# Designing a nanobody against a cytochrome c domain

The target is a cytochrome c domain-containing protein from the FCB group of bacteria.

Target sequence: MFVNLARNWFVVCLVALTTCGCTASPGRKVYIESGCARCHGGGLSGTQMGPPLKDLQQNWGKDQLLKFLKSPNGYKKQNERLQRIAARFRVPMPAFSMDDTSRGRLADYLLEQSK

Starting nanobody, numbered sequentially: QVQLQESGGGLVQAGGSLRLSCAASGGTSRIFDMAWFRQAPGKAREFAAGIMIRFGYTDYEDSVKGRFTISRDNAKNTMYLQMNSLKPEDTAVYYCAAAYPTDGANMKDPNIYRYWGKGTQVTVSS

The predicted pose of the binder on its target:
């Protein structure tokens, strides 16, 4: 009785740990390695240095987001909504040196995970 | 693999200044944050100042704001801590620390730092 209950819980926990989508996706790896979490949080909830990343699909298509990620300051200068958001924070969002594949993975991750 | 070497510690009278240096060597290309922590006798190691070295963004513990300035020379892979208006309560071993990018957001959390120097003693006499 005790052994059967413990064995079932171990199997469920091991399957959840080994097959769960909790392992870093390619886009999450880019998010972490590029330093995004320092300002936007590991869970996309924001910090005192950057806004939460919530429901990005309401304001972003993928092509627009890719342009922003390539040149955040340049894109922001022509977008009043982004200027208002940025004014609430002490430092601007920096430009990132990453290849187009990594930027695409990041954009997909942000659009999906912000939901 | 990353090695950190502090220098510039010593004995100084209250009101004086010191400049600490931390030279980084080895596989430094992945370092994202660098920081100074300090440990006074009988106390826990505490954050003093940090820098996101790729962006130049800095942060300070409240007790050192306006007196300490962290900076980095990118060409030399060297971080500095300029310490002005020193007080006896600044007496501590000062540790240089470096971190790779993590999902942690708190630069002041010592647990994000993978690499540590051996420390340099700063003593401020009254």
């Amino acid at each position: 009785m005790f052994v059967n209950l413990a064995r079932n819980w171990f199997v469920v926990c091991l399957v959840a740990l080994t097959t769960c989508g909790c392992t870093a996706s390619p886009g999450r790896k880019v998010y972490i390695e590029s330093g995004c979490a320092r300002c936007h949080g590991g869970g996309l909830s924001g910090t005192q240095m950057g806004p939460p990343l919530k429901d990005l699909q309401q304001n972003w298509g993928k092509d627009q987001l890719l342009k922003f990620l390539k040149s955040p300051n340049g894109y922001k200068k022509q977008n009043e909504r982004l200027q208002r958001i940025a004014a609430r924070f002490r430092v601007p969002m920096p430009a990132f040196s990453m290849d187009d594949t990594s930027r695409g993975r990041l954009a997909d991750y942000l659009l999906e995970q912000s939901k | 693999q990353v090695q950190l070497q502090e220098s510039g510690g010593g004995l100084v009278q209250a009101g004086g200044s010191l400049r600490l240096s931390c030279a980084a060597s080895g596989g430094t290309s992945r370092i994202f944050d660098m920081a100074w922590f300090r440990q006074a006798p009988g106390k826990a190691r505490e954050f003093a100042a940090g820098i996101m070295i790729r962006f130049g963004y800095t942060d300070y513990e409240d007790s050192v704001k306006g007196r300490f300035t962290i900076s980095r020379d990118n060409a030399k892979n060297t971080m500095y801590l300029q310490m002005n208006s020193l007080k006896p309560e600044d007496t501590a071993v000062y540790y240089c620390a470096a971190a790779y990018p993590t999902d942690g957001a708190n630069m002041k959390d010592p647990n994000i730092y993978r690499y540590w120097g051996k420390g340099t003693q700063v003593t401020v006499s009254s």

All structures and binding effects here are computed, so experiments might tell a different story.

## Y57K/T58I

Problem: In the nanobody's CDR2, Tyr57 lies against target Met49, Val91 and Pro94 and hydrogen-bonds to the Pro92 backbone, while Thr58 bonds through its backbone to target Arg90. What do lysine and isoleucine do here?

Solution: The variant is a far poorer predicted binder than the starting design, which remains the baseline. No reliable binding mode emerges. Losing the aromatic ring may be responsible, but the two mutations are not separated.

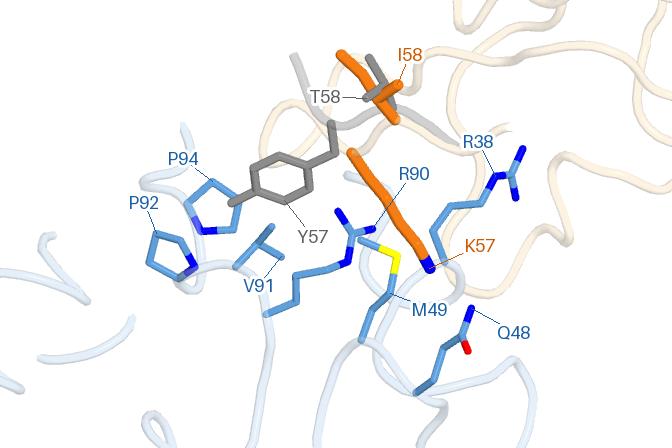
Y57K/T58I overlaid on the baseline pose, with old side chains gray, new ones orange and target residues, including Met49, Arg90 and Pro92, blue. Only one of the repeated predictions is pictured each time, with dashes for its possible hydrogen bonds; the text counts only contacts that most of the models share.

## G104K

Problem: Gly104 in CDR3 makes a backbone hydrogen bond to target Arg38. How does lysine compare?

Solution: It is predicted to bind better, and G104K joins the baseline. The backbone bond persists and no new contact appears, so the contacts do not explain the gain.

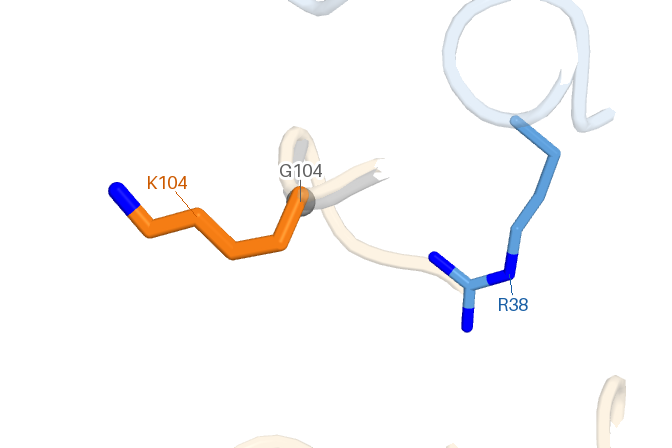
G104K beside target Arg38.

## F55W/P101Q

Problem: Phe55 in CDR2 rests on target Pro94 and Phe96, and Pro101 in CDR3 on target Ile32 and Glu33. What happens with tryptophan and glutamine?

Solution: The pair is computed to be strongly unfavorable and is dropped. Trp55 keeps both partners and adds target Gly35, while Gln101 retains only Glu33. Binder Tyr100 and Thr102 gain backbone bonds to target Arg38, but binder Arg30 loses its salt bridge with Glu33. Either the larger ring or the loss of rigid proline may shift the loops.

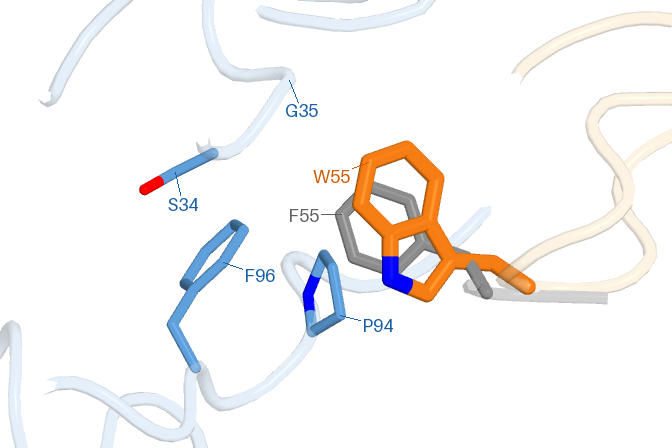
F55W with target Gly35, Pro94 and Phe96.

## F55M

Problem: What if binder Phe55 alone changes, offering methionine to target Pro94 and Phe96?

Solution: This variant is predicted to bind much worse, so phenylalanine stays. Met55 reaches Pro94 but loses Phe96, and the bridge from binder Arg30 to target Glu33 again disappears. A flexible chain probably cannot replace the flat ring against Phe96.

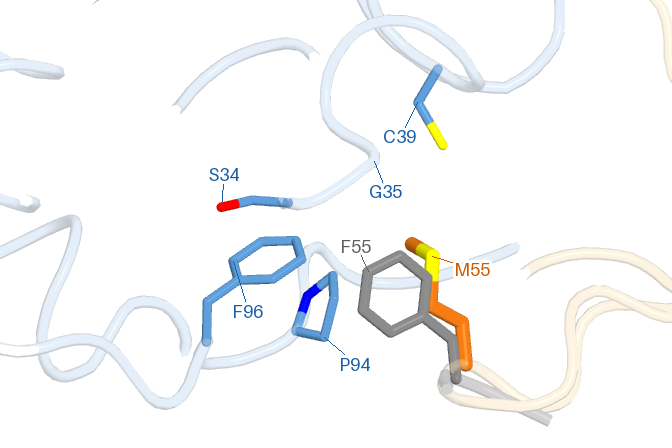
F55M near target Cys39, Pro94 and Phe96.

## T102N

Problem: In the current baseline, Thr102 of CDR3 only grazes target Ile32, Ala37 and Arg38. How does asparagine fare?

Solution: T102N is predicted to be beneficial and is carried forward. Asn102 hydrogen-bonds to Arg38 through both backbone and side chain, and binder Tyr100 gains a backbone bond to the same arginine. The amide likely suits the arginine's hydrogen-bond donors well enough to offset a lost salt bridge between binder Asp103 and target Arg28.

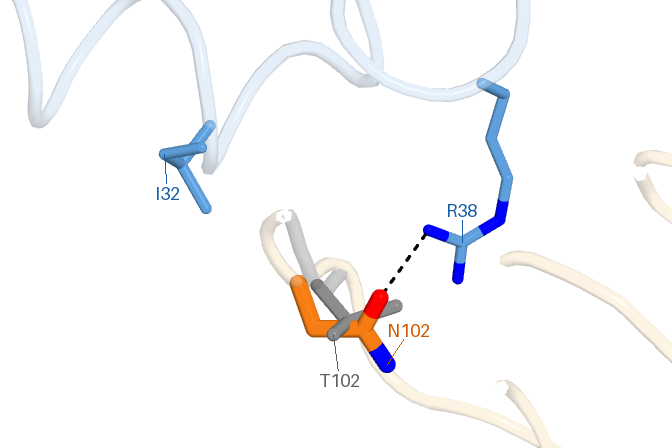
T102N with target Ile32 and Arg38.

## F55L/P101Y

Problem: Binder Phe55 contacts target Pro94 and Phe96, and binder Pro101 contacts target Glu33. What follows from leucine and tyrosine, respectively?

Solution: The variant scores far below the baseline and is set aside. Its placement on the target is uncertain. Removing the ring at 55 may hurt, as F55M suggests, although a bulky Tyr101 could also contribute.

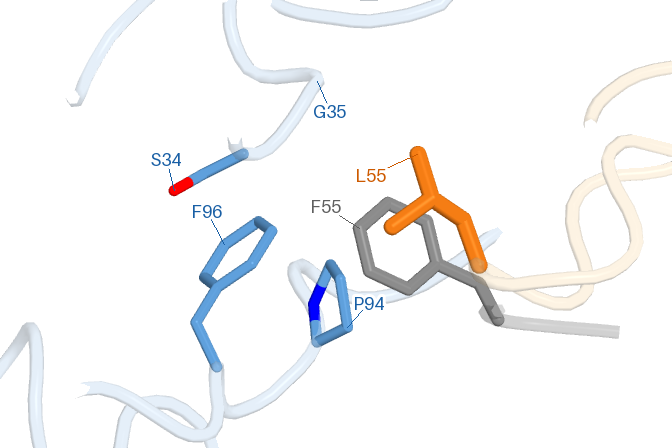
F55L near target Pro94 and Phe96.

## A105S

Problem: Ala105 in CDR3 sits against target Arg38. What is the effect of serine's added hydroxyl?

Solution: The mutation is predicted to be neutral, and the baseline keeps alanine. Ser105 makes the same contact, probably because it is small enough to occupy much the same space.

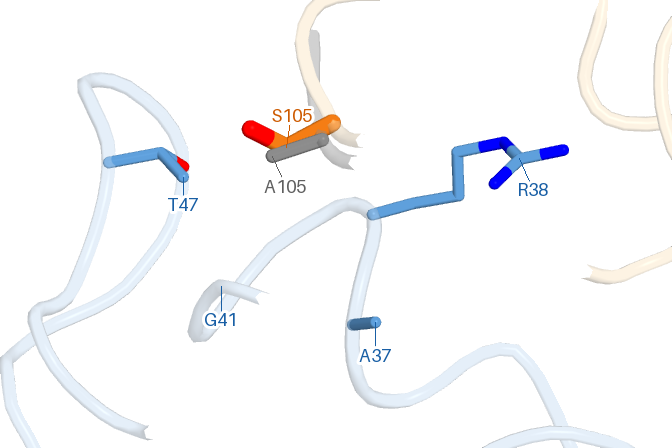
A105S among target Ala37, Arg38, Gly41 and Thr47.

## Y57R

Problem: Binder Tyr57 now lies along target Val91, Pro92 and Pro94, still bonding to the Pro92 backbone. How does arginine perform there?

Solution: Y57R is a much poorer predicted binder and is rejected. It yields no dependable complex. Arginine can donate hydrogen bonds, but its charge and flexibility seem ill suited to this nonpolar stretch.

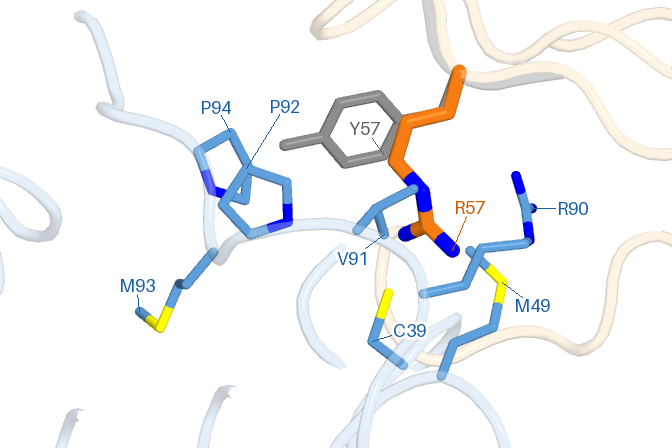
Y57R overlaid on the baseline pose near target Val91, Pro92 and Pro94.

## R30K/P101F

Problem: Target Glu33 forms a salt bridge with Arg30 of CDR1 and touches Pro101 of CDR3. What if these become lysine and phenylalanine?

Solution: Together they are predicted to be highly deleterious, and neither is kept. The nanobody finds no well-defined position. Lysine preserves the charge, and every variant replacing Pro101 has fared badly, which casts suspicion on P101F without isolating it.

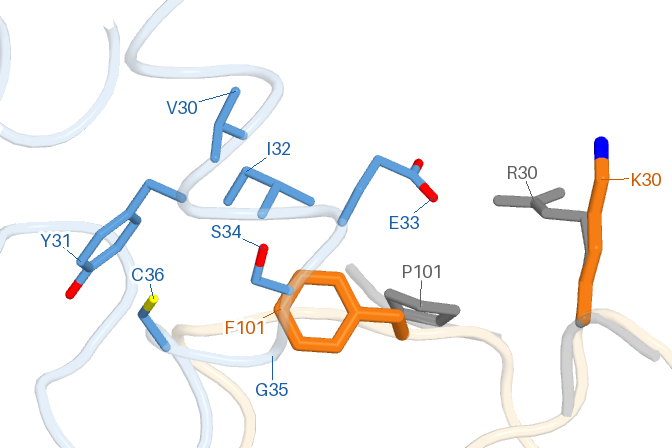
R30K/P101F overlaid on the baseline pose around target Ile32, Glu33 and Ser34.

## D59G

Problem: Asp59 in CDR2 forms a salt bridge with target Arg90. What happens when glycine replaces it?

Solution: The variant scores about level with the baseline, which stands. Gly59 has no persistent target contact, and binder Tyr57 no longer rests against target Pro92. The bridge apparently adds little, perhaps because water competes for both charges.

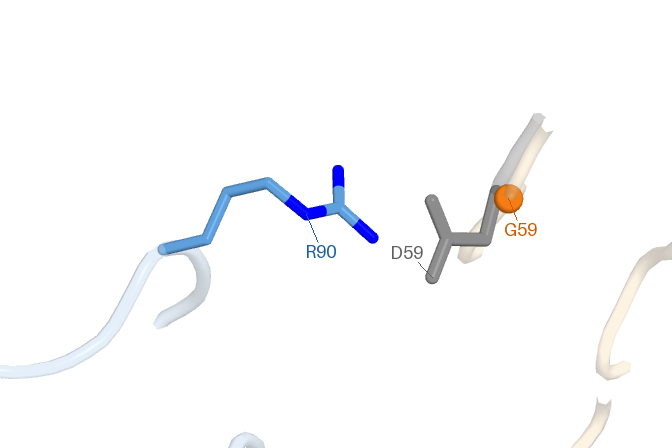
D59G beside target Arg90.

## Y100E

Problem: Tyr100 in CDR3 bonds to target Arg38 through its backbone. How does glutamate compare?

Solution: Predicted binding is essentially unchanged, so tyrosine remains. Glu100 keeps the bond, and binder Asp103 regains its salt bridge with target Arg28 without a net benefit. A backbone contact plausibly depends little on the side chain.

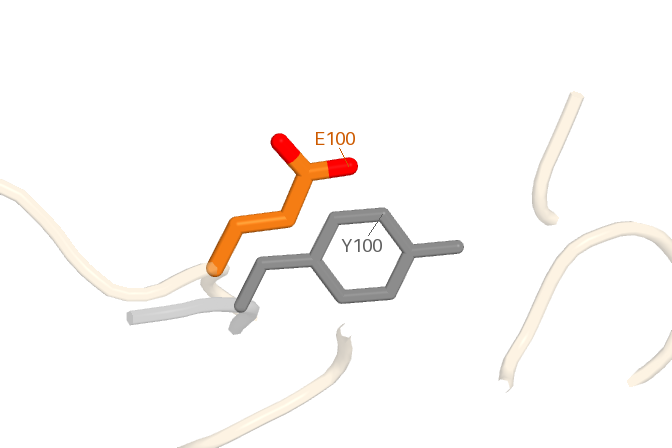
Y100E, with no target residue close enough to draw.

## F32E

Problem: Phe32 in CDR1 covers target Ser34, Gly35 and Arg38. What does glutamate do in its place?

Solution: F32E is computed to be very unfavorable and is discarded. No trustworthy arrangement is found. Although glutamate could in principle pair with Arg38, the site seems to need a broad nonpolar face over Gly35 and its neighbors.

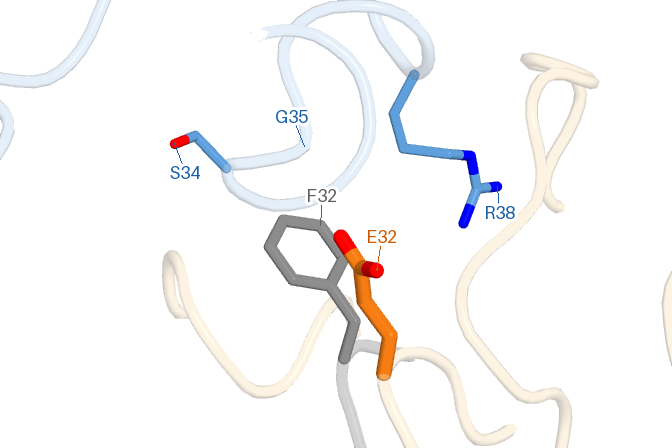
F32E with target Ser34, Gly35 and Arg38.

## Y57G

Problem: Binder Tyr57 spans target Val91, Pro92 and Pro94 and bonds to the Pro92 backbone. What results from glycine here?

Solution: The variant is predicted to bind far worse, leaving the baseline as it is. It has no clear docking position. Since both glycine and arginine fare badly, loss of the tyrosine's ring and hydroxyl is a likelier common cause than added charge.

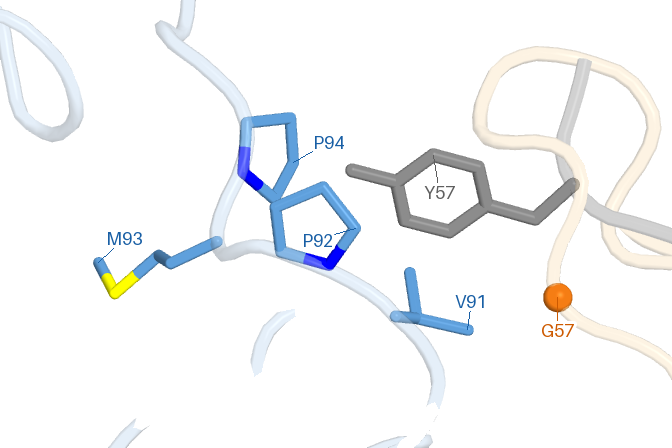
Y57G near target Val91, Pro92 and Pro94.

## N106G/I112L

Problem: In CDR3, Asn106 brushes target Arg38 and Ile112 leans on it. How do glycine and leucine fare?

Solution: This variant is a better predicted binder and becomes the baseline. Gly106 forms a hydrogen bond between its backbone and that of Arg38, while Leu112 preserves the packing. Glycine's flexibility may let the loop approach more closely, but neither mutation can be credited alone.

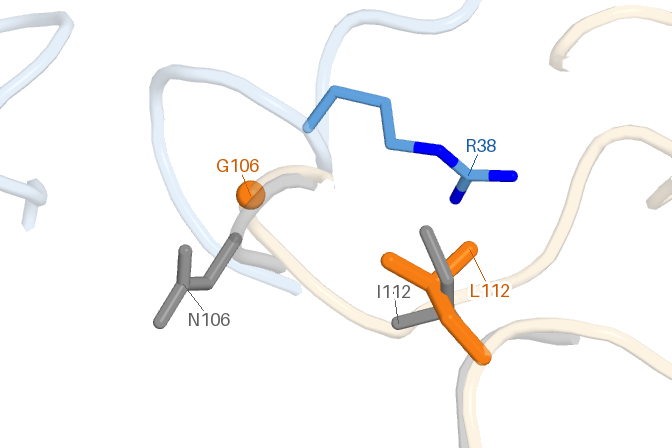
N106G/I112L around target Arg38.

## A105L

Problem: Binder Ala105 now makes only light contact with target Ala37, Arg38, Gly41 and Thr47. What is the effect of leucine?

Solution: A105L scores far below the baseline and is not adopted. The model cannot place it reliably. With serine tolerated, the likely explanation is that this space admits only small side chains.

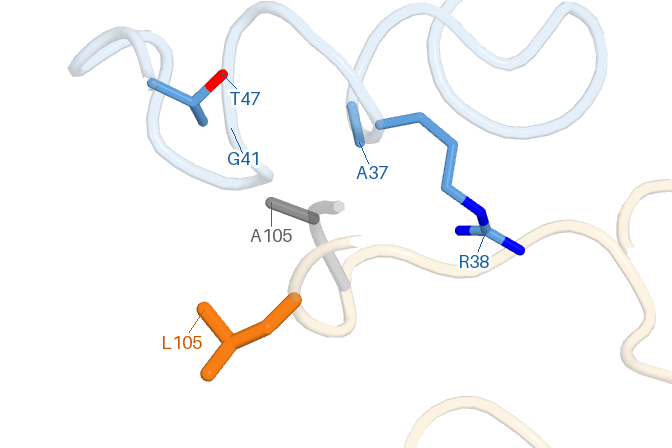
A105L overlaid on the baseline pose among target Ala37, Arg38, Gly41 and Thr47.

## Y100F

Problem: Binder Tyr100 still bonds through its backbone to target Arg38. What if phenylalanine replaces it, removing the hydroxyl?

Solution: The change is predicted to be neutral and is not carried forward. The bond survives, as it does with glutamate, again suggesting that the backbone does the work.

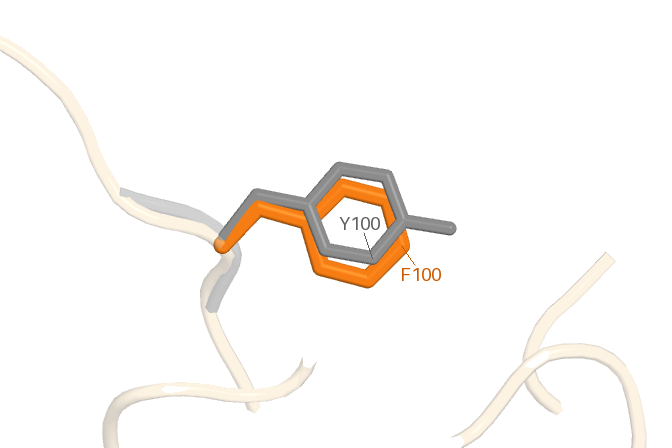
Y100F, with no target residue within drawing range.

## R54Y/Y100D

Problem: Arg54 in CDR2 hydrogen-bonds to the backbone of target Glu33, and the backbone of binder Tyr100 bonds to target Arg38. What do tyrosine and aspartate bring?

Solution: The pair is predicted to be strongly deleterious, so the baseline holds. No convincing complex forms in the model. Tolerance of glutamate and phenylalanine at 100 points toward R54Y, though an effect of aspartate cannot be excluded.

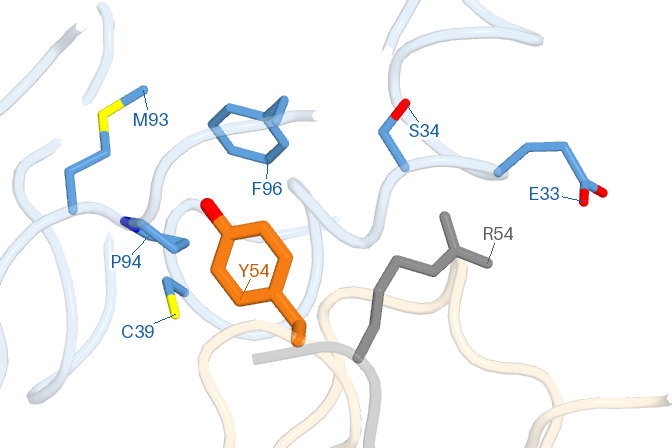
R54Y overlaid on the baseline pose near target Glu33, Ser34 and Phe96.

## G104K/T102N/N106G/I112L

The best design carries these four CDR3 mutations. It is predicted to bind far better than the starting nanobody, and its interface is modelled with confidence.

Final sequence: QVQLQESGGGLVQAGGSLRLSCAASGGTSRIFDMAWFRQAPGKAREFAAGIMIRFGYTDYEDSVKGRFTISRDNAKNTMYLQMNSLKPEDTAVYYCAAAYPNDKAGMKDPNLYRYWGKGTQVTVSS

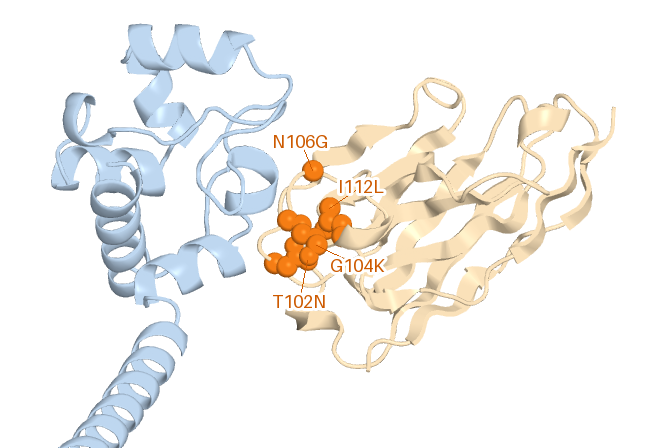
The final complex, with the target pale blue, the binder pale orange and the mutated side chains as orange spheres.

## What does this target want from a binder?

The predictions favor surrounding target Arg38. Binder Asp33 supplies a salt bridge, Phe32, Met52 and Leu112 provide nonpolar packing, and Asn102 offers an amide. Backbone bonds come from binder positions 100, 102, 104 and 106. Lysine is preferred to glycine at 104, and Gly106 with Leu112 is favored as a pair.

They also favor aromatic rings on the binder: Phe32 over target Gly35, Phe55 against target Pro94 and Phe96, and Tyr57 along target Val91 to Pro94. Binder Arg30, Arg54 and Pro101, all contacting target Glu33, seem worth keeping, although the evidence comes only from paired mutations.

Binder positions 59 and 100 tolerate the single mutations tried. The changes to avoid, by these predictions, are trading the interface rings for charged, flexible or tiny residues and putting a bulky side chain at 105.